Scientist: The surface our binder covers is a patch of strands and adjoining loops on an oligoketide cyclase/lipid transport protein from Gammaproteobacteria. The binder is a helical miniprotein of 63 residues.

Target sequence: MRLPQISRSALVTYSAERMYDLVNDVRAYPEFLPWCGMTEVIQESSDEMLARIQVSKGSVRHAFTTRNSLVRPSEIILTLVDGPFRKLQGRWSFLALDEAACKVALALEYELTGALTGVALGPVFSQAAGTMVDAFCKRAQAIYR

Starting binder: SEEESNEEIIRAFFGNPKKQEEGAALFIEMLLAGSEQADTLYEQASRNPERKAILEKALRELQ

Here is the predicted structure of the unmutated complex.
């Protein structure tokens, strides 16, 4: 079994609930993620979300859809439904340290389809995935104070 | 400030004696994984001798 290509974490002084809600607010992603052109929440329930995300940077435009398994406030598991990937699987975790602090972590494994897609989309998606935890930490500082 | 925010995180680890070893182990796991944040937190927490001893013990136990 392979190790995830992206494994990033951060300790923050916000509750697991606050950080979970920030990450699960997919509709807000275009406001602060520079690689994110648009999002669509296709379906949503207490334990599942079907979400479409557009990666958009320069002339690169690709969309993918994930089915997200939700366990508030501790876990979001992303499974690929559609997109330019042979596989995509991710896990967000939020480990409470106390009522007002947690560890936020993203583990992501992916493989893009085809060599041409890999040349065009690969660097953009790699940078997006590698900076995602830090981006949410900065977002939390901006909106939660 | 970054130092104030880091201190809040450090207190979350070391403010509860029941969770102190678990918190230290978490610091060290992130440090060994190459986290820049963990590197900064370790340095700041190590300014306190009691915290430093706890962190050094956790580091020895994970290696």
């Amino acid at each position: 079994m392979r190790l995830p290509q992206i494994s990033r974490s951060a300790l923050v002084t916000y509750s697991a609930e606050r950080m979970y809600d920030l990450v699960n607010d997919v509709r807000a992603y275009p406001e602060f993620l520079p690689w994110c052109g648009m999002t669509e929440v296709i379906q949503e329930s207490s334990d599942e979300m079907l979400a479409r995300i557009q990666v958009s940077k320069g002339s690169v435009r690709h969309a993918f859809t994930t089915r997200n398994s939700l366990v508030r406030p501790s876990e979001i598991i992303l499974t690929l439904v559609d997109g330019p990937f042979r596989k995509l699987q991710g896990r967000w975790s939020f480990l409470a340290l106390d009522e007002a602090a947690c560890k936020v972590a993203l583990a992501l494994e992916y493989e893009l389809t085809g060599a041409l897609t890999g040349v065009a989309l690969g660097p953009v998606f790699s940078q997006a995935a590698g900076t995602m935890v830090d981006a949410f930490c900065k977002r939390a500082q901006a909106i939660y104070r | 400030s970054e130092e104030e925010s880091n201190e809040e995180i450090i207190r979350a680890f070391f403010g509860n004696p029941k969770k102190q070893e678990e918190g230290a182990a978490l610091f060290i796991e992130m440090l060994l994984a190459g986290s820049e944040q963990a590197d900064t937190l370790y340095e700041q927490a190590s300014r306190n001798p009691e915290r430093k001893a706890i962190l050094e013990k956790a580091l020895r136990e994970l290696q």

How do they meet?

Colleague: All structures and binding outcomes here are computed, with no experimental measurement behind them. The binder's I9, F13, F27, M30 and Q37, spread over three helices, gather around the target's L11. Each trial mutates the template, meaning the best design so far, and is compared with it.

Scientist: Binder E8, in helix 1, rests against target T13. Which way, if any, does E8R move binding?

Colleague: Neither way appreciably, by prediction, so the template stays. Arginine keeps that contact and adds a hydrogen bond to T13, perhaps worth little where water can offer the same.

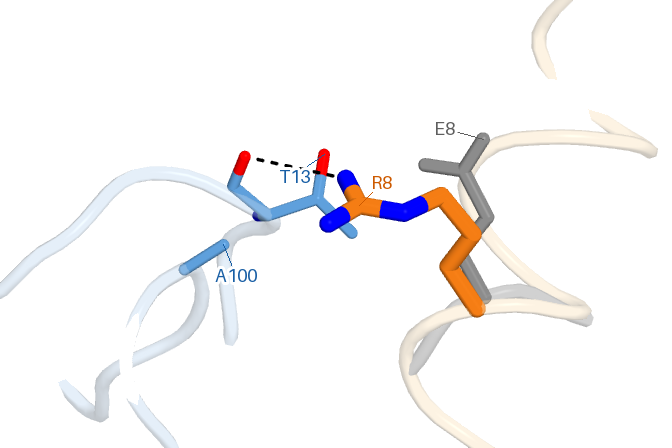
E8R is shown near target T13 and A100, with the old side chain gray, the new one orange and target residues blue. The close-ups each come from a single predicted structure, whose polar contacts are dashed; some don't hold up in repeat predictions, and the text doesn't count them.

Scientist: Binder L26 in helix 2 grazes target L97 and K103, and L41 in helix 3 grazes target L11. Does L26R+L41K make it bind better?

Colleague: No, it is predicted to bind worse, and no reliable pose emerges. Two new positive charges near the target's leucines and lysine may be unwelcome, though their effects can't be separated.

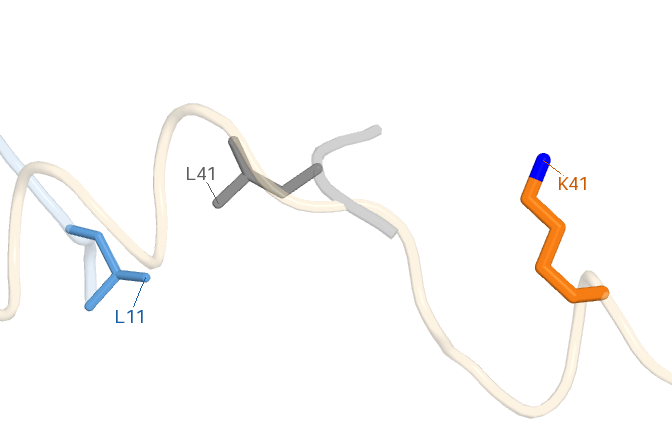
L41K is shown near target L11, with the variant laid onto the template's pose.

Scientist: Would E8S+L41Y count as affinity maturation? It replaces the glutamate against target T13 and the leucine at the edge of target L11.

Colleague: No, it erodes predicted affinity. The binder's placement becomes uncertain, so contacts can't explain the loss. Both substitutions at L41 accompany a decline, but neither comes alone.

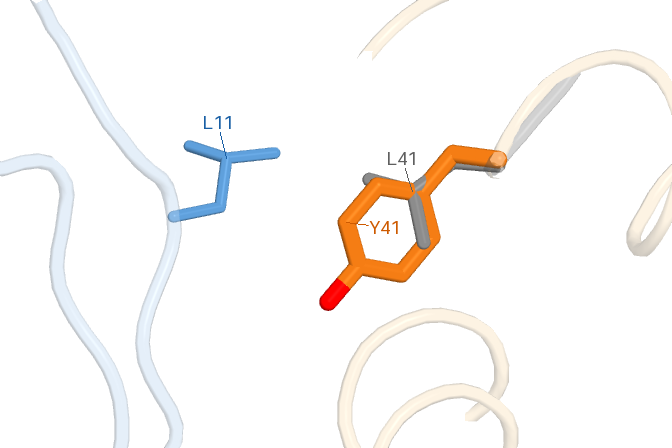
L41Y is shown beside target L11, superimposed on the template's pose.

Scientist: Binder M30 lies against target A10, L11 and K103. Binder Q37 touches the first two and hydrogen-bonds to the L11 backbone. Would I regret ordering M30Y+Q37M?

Colleague: Probably; modelled binding gets worse, with no dependable pose. Methionine cannot reproduce glutamine's hydrogen bonding, and a rigid tyrosine may fit poorly where a flexible chain lay. Either could be responsible.

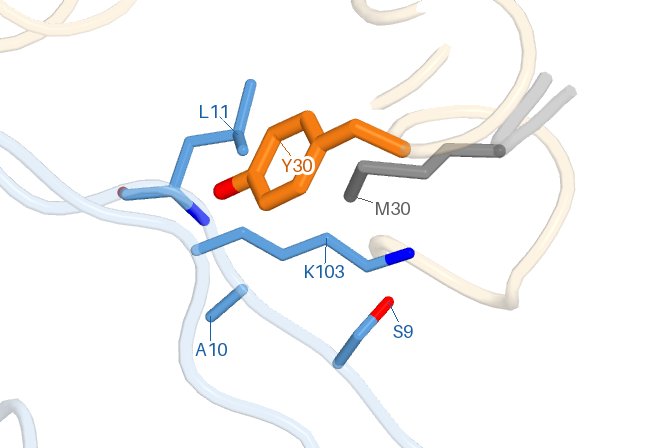
M30Y is shown among target S9, A10, L11 and K103, using the template's pose.

Scientist: How does predicted affinity change with E8K+K19L? Binder E8 meets target T13, while K19 in helix 2 only brushes target L97.

Colleague: It falls, and the complex has no clear arrangement. Since arginine is tolerated at position 8, positive charge there seems an insufficient explanation, and the cause stays open.

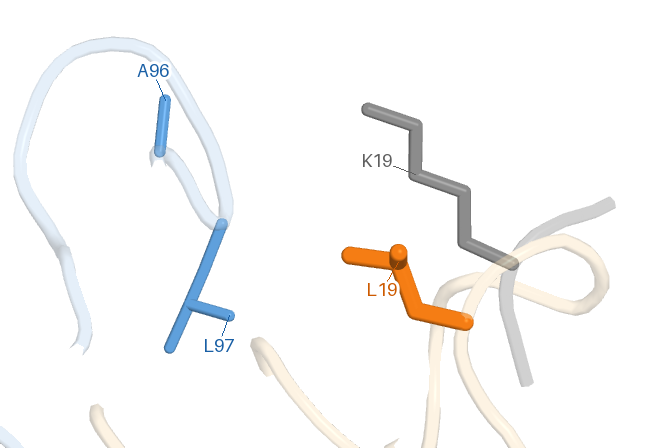
K19L is shown near target A96 and L97.

Scientist: Binder S5 lightly touches target T13, as L26 does target L97 and K103. Is binding enhanced by S5T+L26V?

Colleague: Yes, it is predicted to be enhanced, and this becomes the template. T5 still skims T13, while V26 sits lightly against target L11, L95 and K103. A compact hydrophobic side chain may settle better among those leucines, but the contacts are faint and either mutation could contribute.

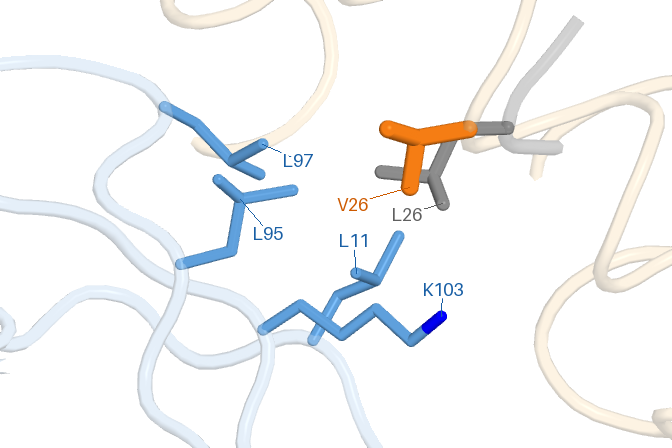
L26V is shown with target L11, L95, L97 and K103.

Scientist: Take that valine, with its light contacts to target L11, L95 and K103. In which direction does V26Y send binding?

Colleague: Downward: computed binding deteriorates, and no trustworthy pose remains. This mutation stands alone, suggesting that a space which accepts valine or leucine struggles to hold a large, rigid ring.

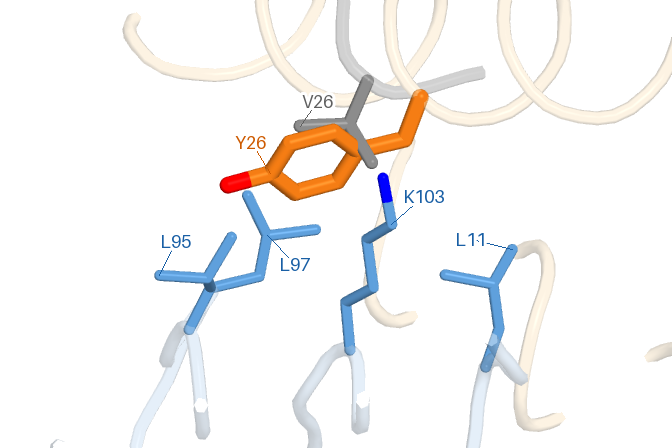
V26Y is shown with target L11, L95, L97 and K103.

Scientist: Does V26E+Q37I bind better? It changes the same valine and the glutamine bonded to the backbone of target L11.

Colleague: No, it is expected to bind far worse, without a settled pose. Glutamate brings charge near the target's leucines, and isoleucine's side chain cannot hydrogen-bond. Both are plausible costs.

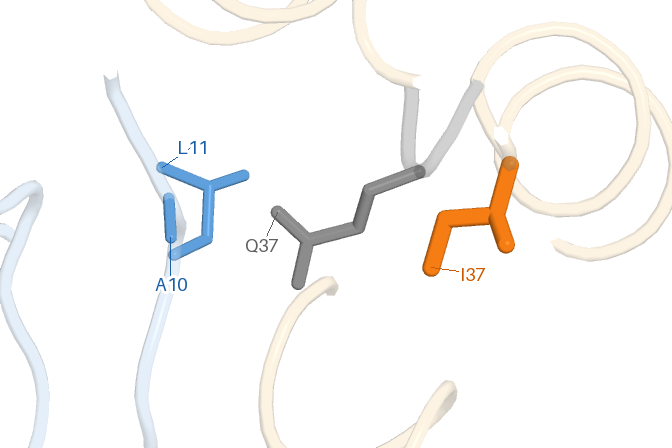
Q37I is shown near target A10 and L11, overlaid on the template's pose.

Scientist: In this template, binder E8 only skims target T13, and F13 in helix 1 presses on target L11 and L97. Would E8R+F13I mature affinity?

Colleague: Yes, by a large predicted margin, and both mutations join the template. R8 lies against T13 and forms a salt bridge with target D98, while I13 just reaches the two leucines. E8R alone was neutral in the starting design, so context seems to matter. Perhaps the smaller residue at 13 lets the helix settle with arginine in reach of D98.

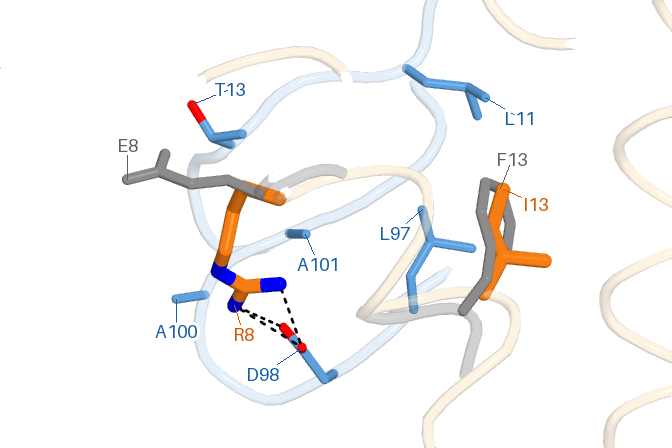
E8R+F13I is shown with target L11, T13, L97 and D98.

Scientist: Is R8A+M30A an order I'd regret? Binder R8 holds target T13 and D98, and M30 spans target S9, A10, L11 and K103.

Colleague: Probably; predicted binding gets much worse, and the binder can't be placed reliably. Alanine is too short to supply either the salt bridge or methionine's broad coverage, so two supports are likely lost together.

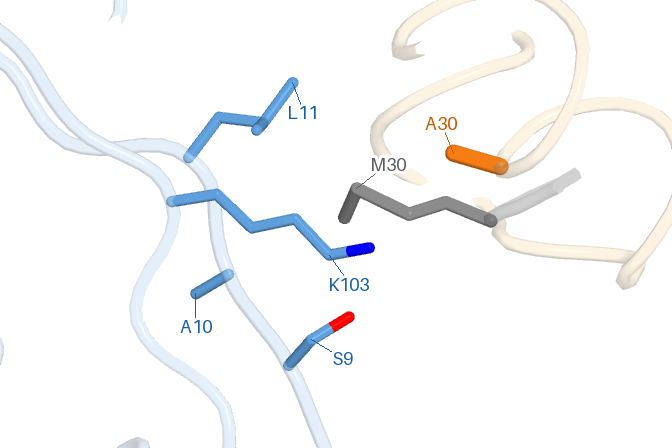
M30A is shown with target S9, A10, L11 and K103.

Scientist: What happens to predicted affinity with R8F+Q37W? These replace the binder's links to target D98 and the backbone of target L11.

Colleague: It falls steeply, leaving no convincing pose. Phenylalanine has no charge to pair with aspartate, and tryptophan probably can't position a hydrogen bond as the slender glutamine does.

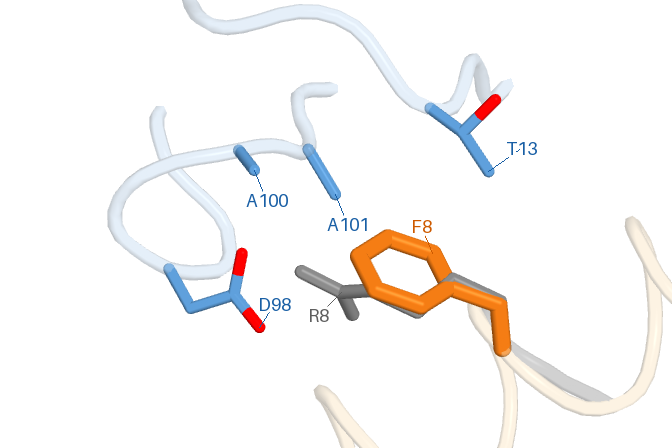
R8F is shown near target T13, D98, A100 and A101, placed on the template's pose.

Scientist: Binder V26 now leans on target K103, and Q37 still bonds to target L11. Does V26M+Q37D enhance binding?

Colleague: No, modelled binding is greatly diminished. M26 contacts both L11 and K103, but D37 has no lasting contact with the target. That points toward aspartate, which is shorter and lacks glutamine's hydrogen-bond donor, although the pair doesn't isolate it.

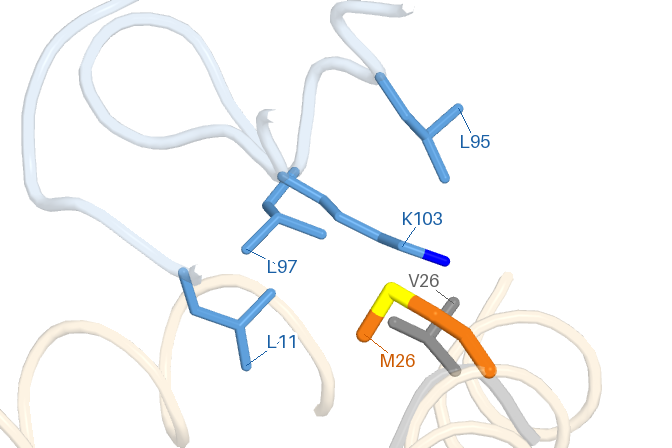
V26M is shown with target L11, L95, L97 and K103.

Scientist: For R8W alone, replacing the arginine that meets target T13 and D98, which way does binding go?

Colleague: Sharply downward in the prediction, with no well-defined pose. This isolates position 8 and suggests that aromatic bulk cannot stand in for a flexible, positively charged side chain reaching D98.

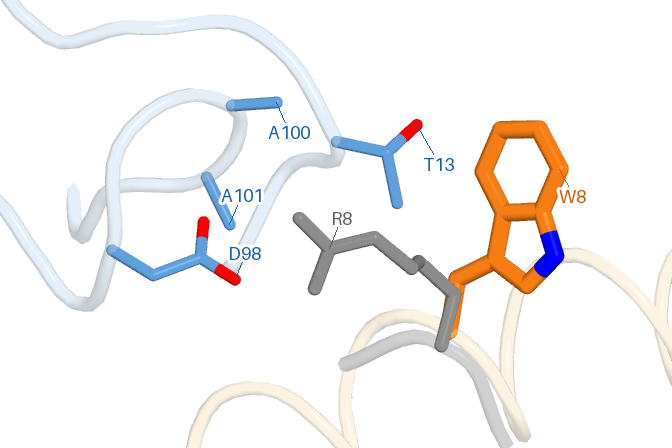
R8W is shown with target T13, D98, A100 and A101.

Scientist: Binder T5 brushes target T13, and M30 covers target S9 through L11, plus K103. Does T5N+M30E bind any better?

Colleague: No, it is predicted to bind far worse. N5 keeps the faint contact. E30 hydrogen-bonds to S9 and lies against K103 in a salt bridge, but loses A10 and L11. The new polar bonds may not repay the lost nonpolar contact and the cost of stripping water from glutamate.

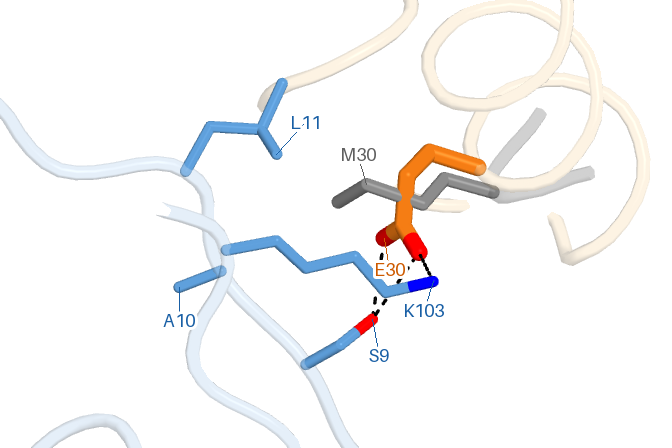
M30E is shown with target S9, A10, L11 and K103.

Scientist: Would R8M+E29I be affinity-maturing? Binder R8 pairs with target D98, whereas E29 in helix 2 has no persistent target contact.

Colleague: No, it erodes computed affinity severely, and the pose is unresolved. Methionine is long and flexible but uncharged, which fits a need for the salt bridge, though E29I may also contribute.

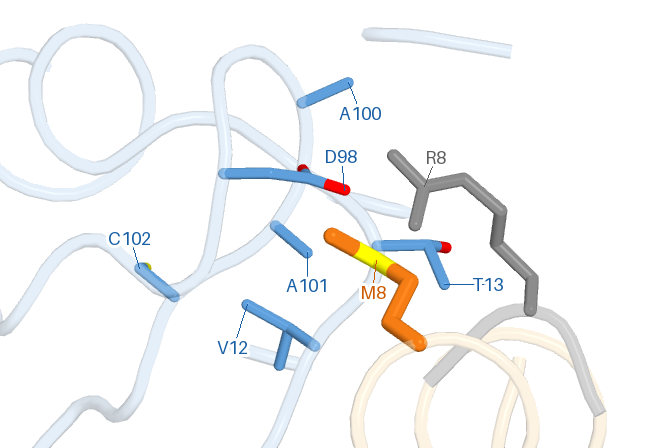
R8M is shown near target T13, D98 and A100, laid onto the template's pose.

Scientist: Binder G23 in helix 2 makes no stable contact with the target. Would I regret ordering G23H?

Colleague: No, it greatly improves predicted binding and enters the template. H23 rests on target L97, and binder F27 regains its contact with target L11. Histidine probably fills space that glycine leaves empty, and replacing a flexible glycine may also steady the helix.

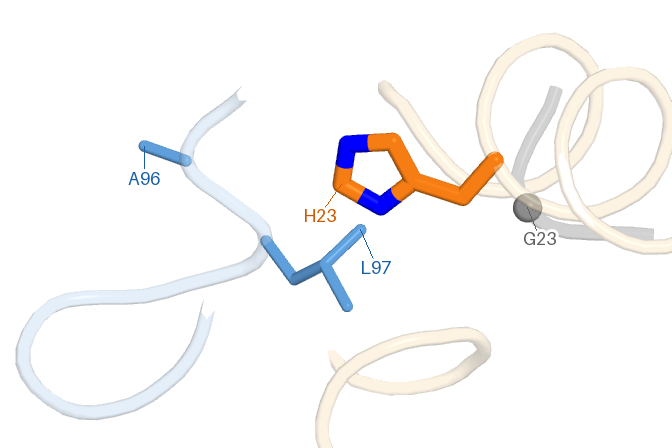
G23H is shown beside target A96 and L97.

Scientist: Describe predicted affinity for R8W+F27Y. Binder R8 engages target T13 and D98, and F27 sits on target L11.

Colleague: It drops a long way. W8 touches target T13 and A100 but makes no salt bridge, and Y27 scarcely reaches L11. R8W was already costly alone, and tyrosine's hydroxyl may further disturb a nonpolar contact.

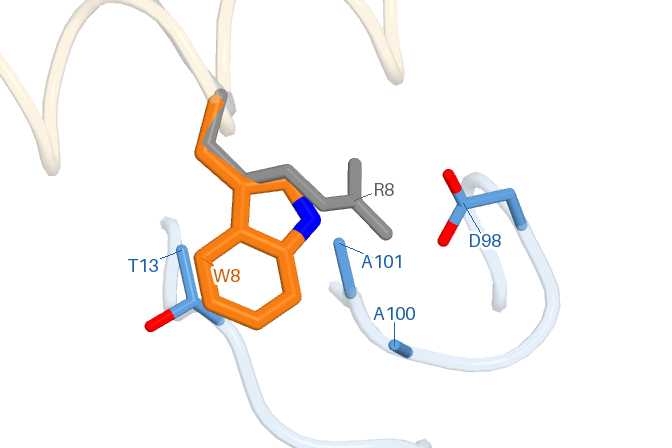
R8W is shown among target T13, D98, A100 and A101.

Scientist: Is binding enhanced by M30E+L59K? Binder M30 spans target S9, A10, L11 and K103, while L59 in helix 4 has no regular target contact.

Colleague: No, it is predicted to be diminished. E30 again bonds to S9 and K103 while giving up A10 and L11, and binder F27 loses L11 too. K59 stays off the interface. Glutamate is the likelier cause, though an effect of L59K on the fold can't be excluded.

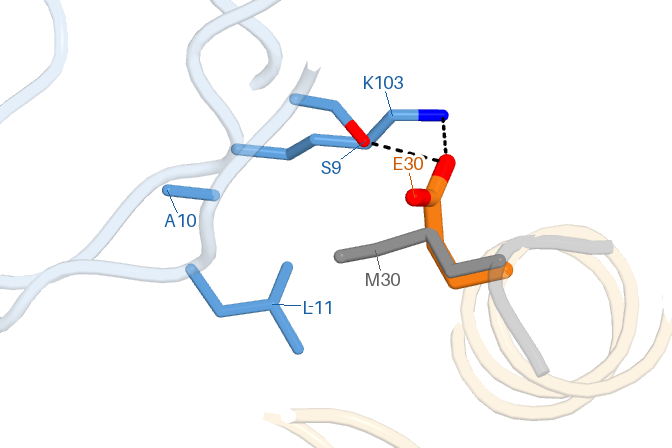
M30E is shown among target S9, A10, L11 and K103.

Scientist: Which design comes out best overall?

Colleague: The one carrying S5T+E8R+F13I+G23H+L26V. It is predicted to bind far better than the start, and its interface is modelled with confidence.

Final binder: SEEETNERIIRAIFGNPKKQEEHAAVFIEMLLAGSEQADTLYEQASRNPERKAILEKALRELQ

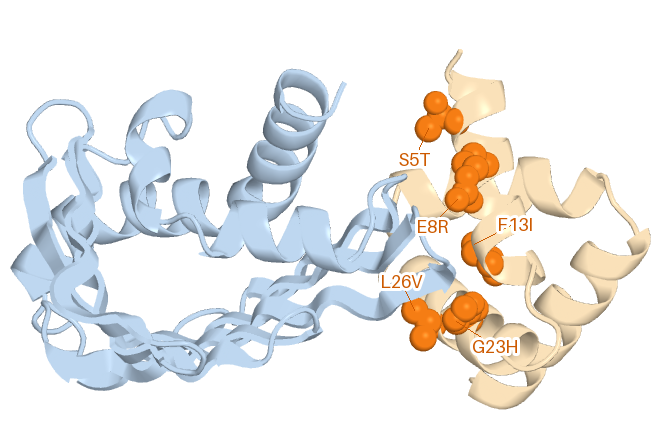
The whole final complex is shown with the target pale blue, the binder pale orange and side chains that differ from the start as orange spheres.

Scientist: So what does this target want from a binder?

Colleague: The predictions favor a largely nonpolar center. The binder's I9, F27 and M30 surround target L11, with the flexible methionine also reaching target S9, A10 and K103. Binder A12 and H23 cover target L97, and histidine in place of glycine is the one gain traced to a single mutation. A compact V26 fits against target L95 and K103.

They also favor two polar anchors: arginine at binder position 8, lying along target T13 and pairing with target D98, and glutamine at 37, bonding to the target's L11 backbone. Binder T5 and I13 arrive in improving pairs, so their own contributions are unknown.

The predictions argue most directly against tryptophan at 8 and tyrosine at 26. Paired mutations also caution against other uncharged replacements for R8, charges at 26 or 30 even when a salt bridge forms, shrinking M30 or making it aromatic, and giving up Q37.